Side-chain edits in a nanobody against a ribosomal subunit interface protein

The target was a ribosomal subunit interface protein from Mycobacteriales. The modelled site spanned several strands and their adjoining loops, offering charged side chains, nonpolar surface and accessible backbone.

Target sequence: MKSDDEQRDTFGENVLHVGAGFHEKEHPHVLETLSTLGPHLLGRWDPRDIDVEVSLQDRGGKEQRVTLRTSLPGCAPLVAVAENPDITPALNEAKRELIRQLEHQKSARDPMSSRGRHSATIRH

Starting nanobody (VHH) sequence: EVQLVESGGGLVQPGGSLRLSCAASGFTFEDMRMSWVRQAPGKGLEWVATIRGFTRRADYVDSVKGRFTISRDNAKKSLYLQMNSLRAEDTAVYYCAKTKNTRTDVDSRGQGTLVTVSS

Folding the sequences together gives this model.
């Protein structure tokens, strides 16, 4: 398994589309800010199967928000949204919410399946 | 109700070209990885190509790289396969597919379109 740094280093436009609402000059910052998603995605799925989009709504307005969307094998699509008057905090908040959902989906996707479940779990 | 309808197959000489189309409905096409898979006479399903919804990046089985191009039009909910430099070994029924767990794990597919490559 690759280290967290290697997973972060391979997280880029190969798996993330920077969508509507961001200026092109902001793309490097968006990618860097979201790069810490790498450890939560690249070790669990083949990079060729990972598809993530980030977009920004109501830029400069009262309800400015960042939306992260995922399409991942074996999972329902995940959507994380964060409202913030500042873009970087909005990115970080959406990122944290997506990580929370990914950890929840991990539990649902692998609910101690018969091969991974040991007797202590069942008998407790 | 997922519906996938393939078209564009036919008889073509070796070295020729065909463009396959797939009309999709009944699901959020824009978010989904979409694939082409094929079934040669007397054989099982073979994955050909996949295209992702957001990044639009594509992957291909080695035997078709450089000859086939998968594409999509999310506004029209349509998937395409441009097939160039066709060979007899490409003869198959081609299916538009929505995959489940991997890019090759077919969840839904259409009825297929026959491509015959023959002299």
């Amino acid at each position: 398994m690759k280290s967290d740094d290697e997973q972060r280093d391979t997280f880029g436009e190969n798996v993330l589309h920077v969508g509507a609402g961001f200026h092109e000059k902001e793309h490097p910052h968006v990618l860097e800010t979201l790069s810490t998603l790498g450890p939560h995605l690249l070790g669990r799925w083949d990079p060729r199967d990972i598809d993530v989009e980030v977009s920004l709504q109501d830029r400069g307005g009262k309800e400015q928000r960042v939306t992260l969307r995922t399409s991942l094998p074996g999972c329902a699509p995940l959507v994380a949204v964060a409202e913030n008057p500042d873009i970087t905090p909005a990115l970080n908040e959406a990122k944290r919410e997506l990580i929370r959902q990914l950890e929840h989906q991990k539990s649902a996707r692998d609910p101690m399946s018969s091969r991974g479940r040991h007797s202590a779990t069942i008998r407790h | 109700e997922v519906q996938l309808v393939e078209s564009g197959g036919g008889l073509v000489q070796p070295g020729g070209s065909l463009r396959l189309s797939c009309a999709a409905s009944g699901f959020t096409f824009e978010d989904m990885r979409m694939s082409w898979v094929r079934q040669a006479p007397g054989k099982g399903l073979e994955w050909v190509a996949t295209i992702r919804g957001f990044t639009r990046r594509a992957d291909y089985v080695d035997s078709v790289k450089g000859r086939f191009t998968i594409s999509r039009d999310n506004a029209k909910k349509s998937l395409y396969l441009q097939m160039n430099s066709l060979r007899a070994e490409d003869t198959a029924v081609y299916y538009c597919a929505k995959t489940k767990n991997t890019r090759t794990d077919v969840d839904s597919r259409g009825q297929g379109t026959l491509v015959t490559v023959s002299s």

All structures and outcomes here were computed predictions, and nothing was measured in a laboratory. Residues are numbered sequentially along each chain, not by an antibody scheme. Each trial was made on, and compared with, the working design, meaning the best so far.

Trial 1, F54Q+R57G+T102A, gave a large predicted loss. In the binder's CDR2, Phe54 had rested against target Asp51, Val52, Glu53, Arg69 and Thr70, while Arg57 had hydrogen-bonded to the backbone of target Glu13. Binder Thr102 had only grazed the target. The variant could not be placed reliably, so the CDR2 edits were likely but unproven causes.

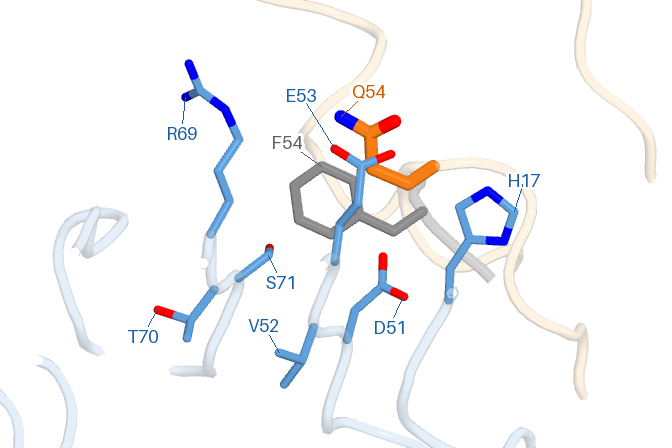
F54Q laid onto the earlier pose near target Asp51, Glu53 and Arg69, with the old side chain gray, the new one orange and target residues blue. Throughout, dashed lines are the polar contacts of just the one model drawn; a bond that most other predictions lack is treated as absent in the text.

In trial 2, T55S+N101Y, predicted binding was much weaker. Binder Thr55 had hydrogen-bonded to target Asp51 and nestled against Val15, Leu16 and His17, whereas binder Asn101 had been peripheral. No dependable complex emerged. Serine keeps threonine's hydroxyl but lacks its methyl, so lost packing may have mattered, as may the bulky new tyrosine.

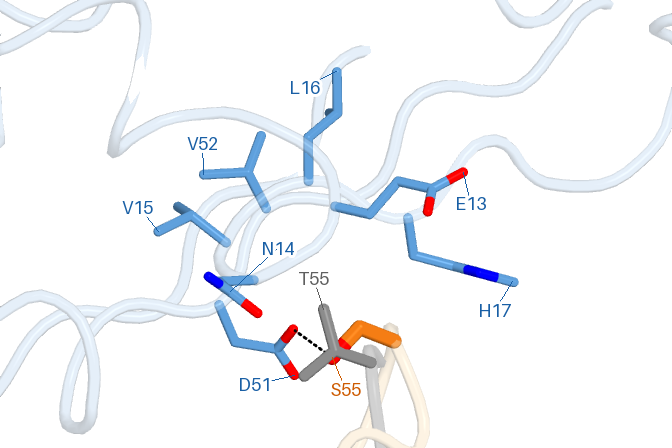
T55S beside target Val15, Leu16, His17 and Asp51.

Trial 3, F54N+N101L, was far inferior by the score. The binding mode was again uncertain. A small amide probably could not replace the broad nonpolar face of binder Phe54, although the leucine's share of the loss was unknown.

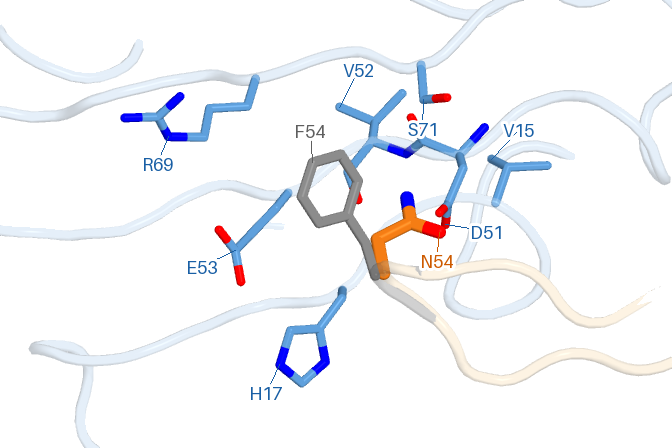
F54N laid onto the earlier pose near target Asp51, Val52, Glu53 and Arg69.

Trial 4, R33F+G53P, brought a large predicted gain and became the working design. In the binder's CDR1, Arg33 had leaned only on target Pro73, but Phe33 also reached Asp49, Ile50, Asp51, Ser71 and Leu72. Binder Pro53 packed against target Asp51, replacing the glycine's backbone hydrogen bond, and binder Phe54 and Thr55 gained packing with target Ser71 and Asp51, respectively. The aromatic ring may have fitted this surface better while proline stiffened CDR2, but neither edit was tested alone.

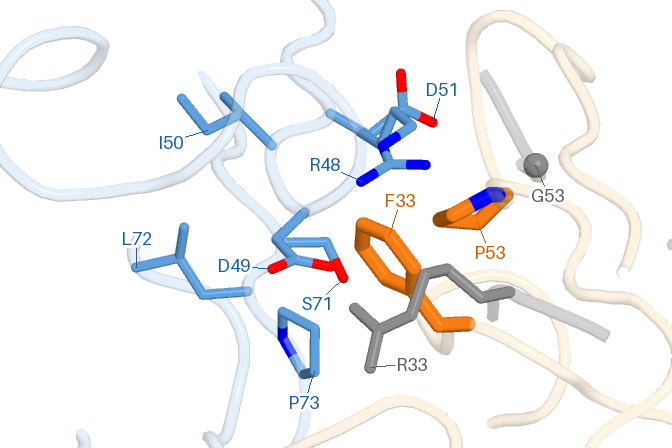
R33F+G53P among target Asp49, Ile50, Asp51, Ser71 and Pro73.

For trial 5, T55N+R57I, the predicted effect was negative. Binder Asn55 still hydrogen-bonded to target Asp51 but no longer packed against Val15 or Leu16. Binder Ile57, with no side-chain donor, lost the bond to target Glu13, and binder Asp59 lost its packing with target Arg48. Keeping the bonds to Asp51 was apparently not enough.

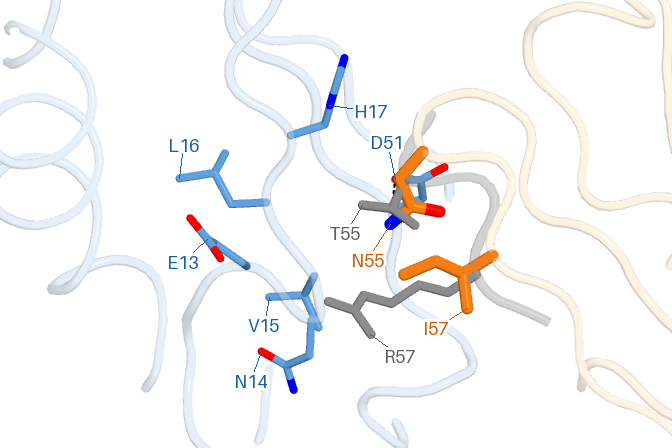
T55N+R57I near target Glu13, Asn14, His17 and Asp51.

Trial 6, F54M, was predicted to be deleterious. Binder Met54 touched the same target residues as the phenylalanine and kept the backbone hydrogen bond to target Asp51, so the contacts did not explain the loss. A flat, rigid ring may suit this strand surface better than a flexible chain.

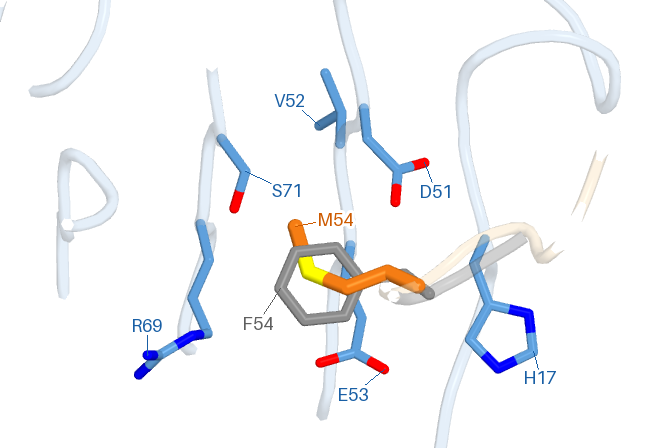
F54M against target Asp51, Val52, Glu53, Arg69 and Ser71.

Trial 7, D59E+N101P, was predicted to be neutral and was not kept. Binder Glu59 lay against target Arg48, as the aspartate had. Binder Pro101 made no lasting contact, the nanobody shifted, and the backbone hydrogen bond between binder Lys100 and target Gly74 disappeared, suggesting some tolerance in this part of CDR3.

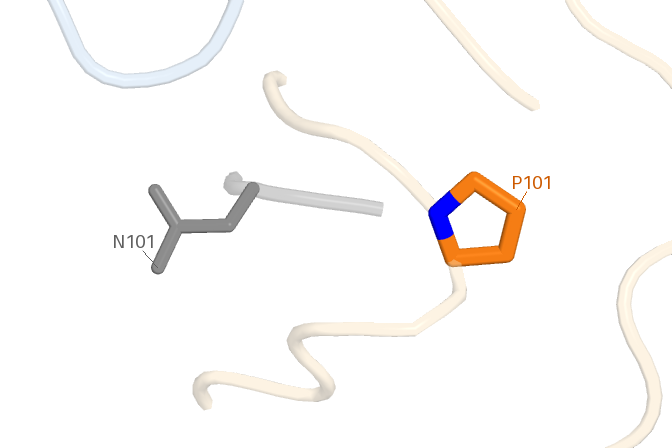
N101P, with the old binder laid onto the new pose and no target residue near enough to draw.

With trial 8, F33W, predicted binding was weaker. Binder Trp33 formed a hydrogen bond to target Ser71 but gave up packing with Ile50, Leu72 and Pro73. The nanobody moved, and its Asp31 lost contact with target Ser71 and Pro77. The larger indole probably did not fit where the phenyl ring had.

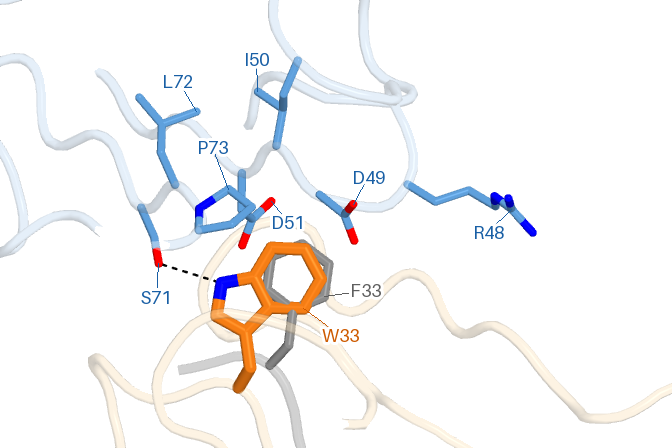
F33W beside target Asp49, Asp51, Ser71 and Pro73.

Trial 9, K100S, was superior by the score and was carried forward. Before and after, binder position 100 hydrogen-bonded to target Gly74, backbone to backbone. Such a bond needs no particular side chain, and the contacts left the gain unexplained.

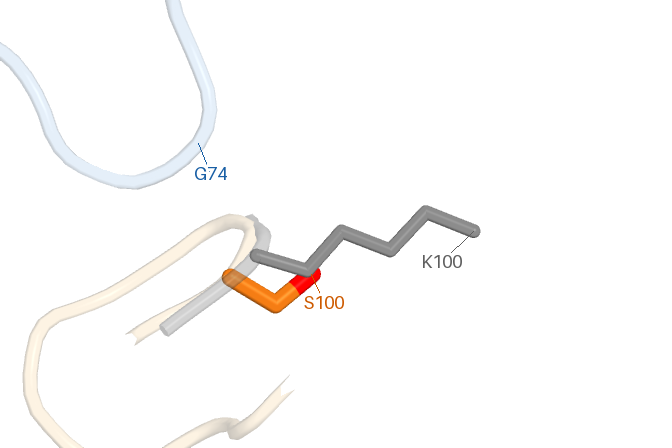
K100S next to target Gly74.

Trial 10, F33S+P53Q+R57K, produced a predicted loss. Binder Ser33 retained none of the phenylalanine's packing, and binder Lys57 only brushed target Glu13 and Asn14. Binder Gln53 hydrogen-bonded to target Asp51 and Ser71, and binder Arg103 gained a salt bridge with target Asp46. These new polar contacts, which must compete with water, seemingly could not repay what was lost.

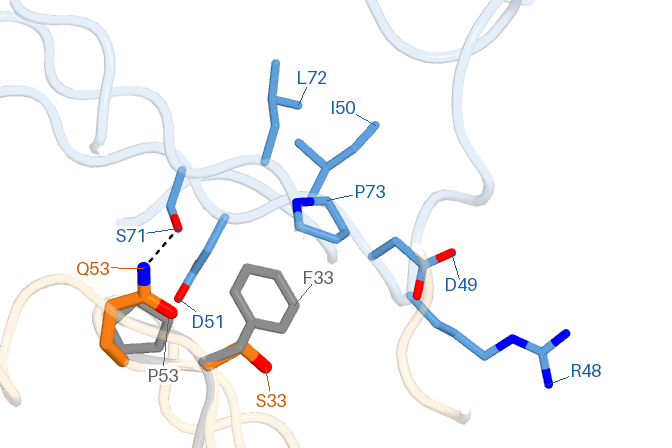
F33S+P53Q near target Asp49, Asp51, Ser71 and Pro73.

Trial 11, M32Y+R52K+S100L, left predicted binding about the same, so the working design stood. Binder Lys52 preserved the arginine's hydrogen bonds to the backbone of target Asn14, Pro47 and Ile50, and binder Leu100 kept the bond to target Gly74. Binder Tyr32 reached target Pro77, and binder Asp59 formed a salt bridge with target Arg48. However, binder Phe33 and Phe54 each shed some packing, so gains and losses may have cancelled.

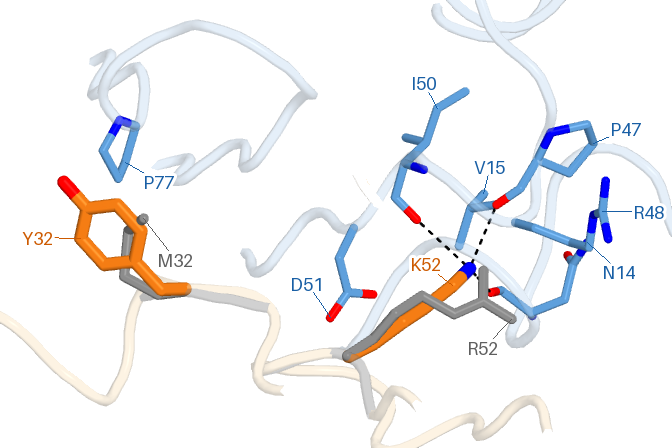
M32Y+R52K near target Asn14, Pro47, Ile50 and Pro77, with the old binder laid onto the new pose.

The predicted effect of trial 12, P53R+T55D, was strongly negative. Binder Pro53 and Thr55 had both sat against target Asp51, and the variant had no trustworthy placement. An aspartate there could repel that carboxylate, while arginine could crowd the site or loosen the loop; the trial did not separate these possibilities.

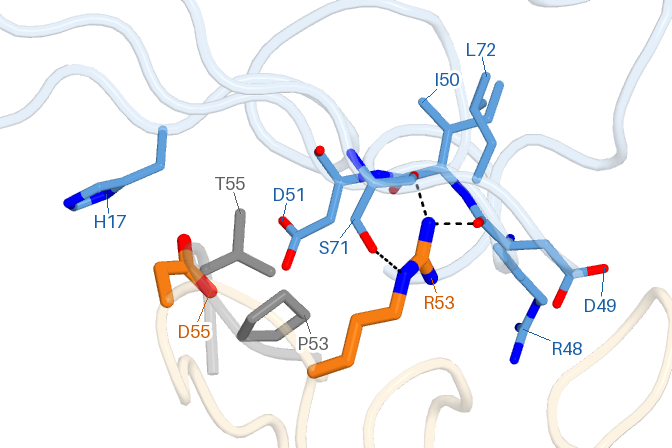
P53R+T55D near target His17, Asp51 and Ser71.

Trial 13, T55W, was predicted to be highly deleterious. Binder Trp55 spread along target Glu13 to His17 but lost the threonine's packing and side-chain hydrogen bond with target Asp51, keeping only the backbone bond. This single edit suggested that a compact fit beside Asp51 mattered more than a wider footprint.

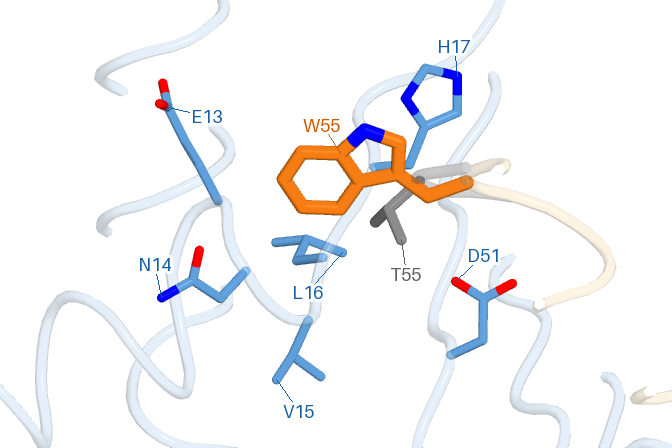
T55W beside target Glu13 to His17 and Asp51.

Trial 14, F54E+R56N+S100G, was inferior by the score. Binder Glu54 made a salt bridge with target Arg69, but it also sat near the negative charge of target Glu53 and lost packing with Val52 and Ser71. Binder Asp31 and Thr55 lost contacts too. Binder Arg56 had contributed little contact and Gly100 kept its backbone bond, making the glutamate the likeliest cause, though it was not isolated.

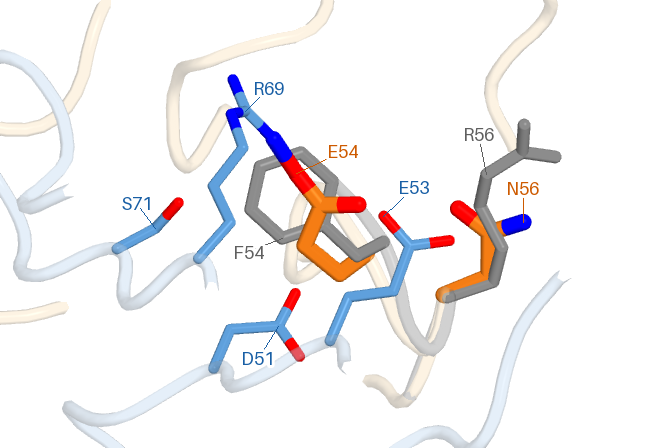
F54E+R56N near target Asp51, Glu53 and Arg69, with the old binder laid onto the new pose.

In trial 15, R52K+S100K+N101D, predicted binding was stronger, and all these edits entered the working design. Binder Lys52 and the restored Lys100 kept the existing hydrogen bonds to the target backbone, while binder Asp101 only skimmed target Pro73. Elsewhere, binder Met32 gained packing with target Cys75, and binder Asp59 traded packing against target Arg48 for a salt bridge. That bridge had also accompanied R52K in the neutral trial 11, so lysine may have favored it, but no single edit could be credited with the gain.

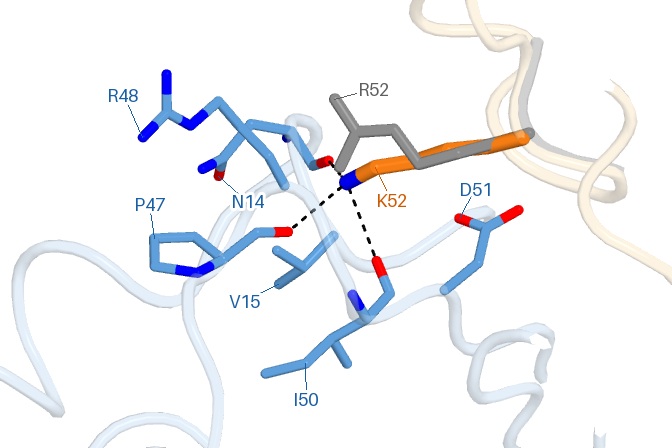
R52K among target Asn14, Pro47, Arg48, Ile50 and Asp51.

Trial 16, F33I+R57S+R103Y, led to a large predicted loss. Binder Ile33 packed only against target Asp49 and Ser71, and binder Ser57 lost the bond to target Glu13. Binder Arg103 had formed a salt bridge with target Asp49, despite lying near the positive Arg48, whereas Tyr103 found no stable partner. The nanobody also shifted, plausibly because all three CDRs had lost contacts at once.

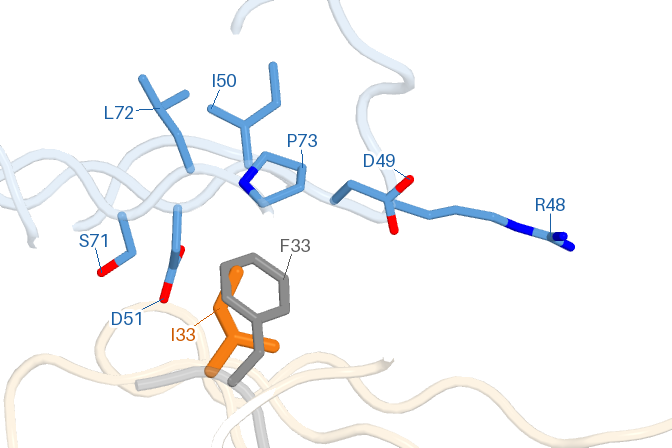
F33I near target Asp49, Ile50, Ser71 and Pro73.

The best design overall came from trial 15. It differed from the start by R33F+R52K+G53P+N101D, with much stronger predicted binding and a confidently modelled interface.

Final sequence: EVQLVESGGGLVQPGGSLRLSCAASGFTFEDMFMSWVRQAPGKGLEWVATIKPFTRRADYVDSVKGRFTISRDNAKKSLYLQMNSLRAEDTAVYYCAKTKDTRTDVDSRGQGTLVTVSS

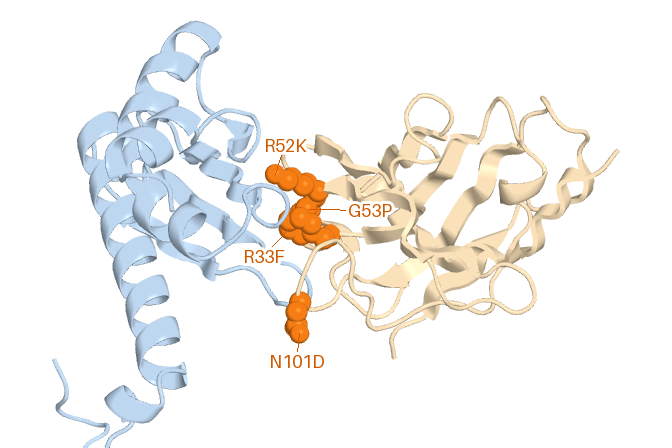
The final complex, with the target pale blue, the binder pale orange and side chains that differ from the start as orange spheres.

The predictions favored a binder that surrounded target Asp51 with closely fitting side chains from CDR1 and CDR2. That meant phenylalanine at binder positions 33 and 54, proline at 53 alongside Phe33, and threonine at 55, which combined packing with a hydrogen bond. Lysine or arginine at binder position 52 and arginine at 57 engaged the target's loop backbone, while binder Asp59 and Arg103 paired with target Arg48 and Asp49. Binder position 100 bonded through its backbone and tolerated varied side chains. The clearest things to avoid were tryptophan at binder position 33 or 55 and methionine at 54. Combined edits also argued, less directly, against smaller residues at 33, polar ones at 54, and any of the tested replacements for Thr55 or Arg57.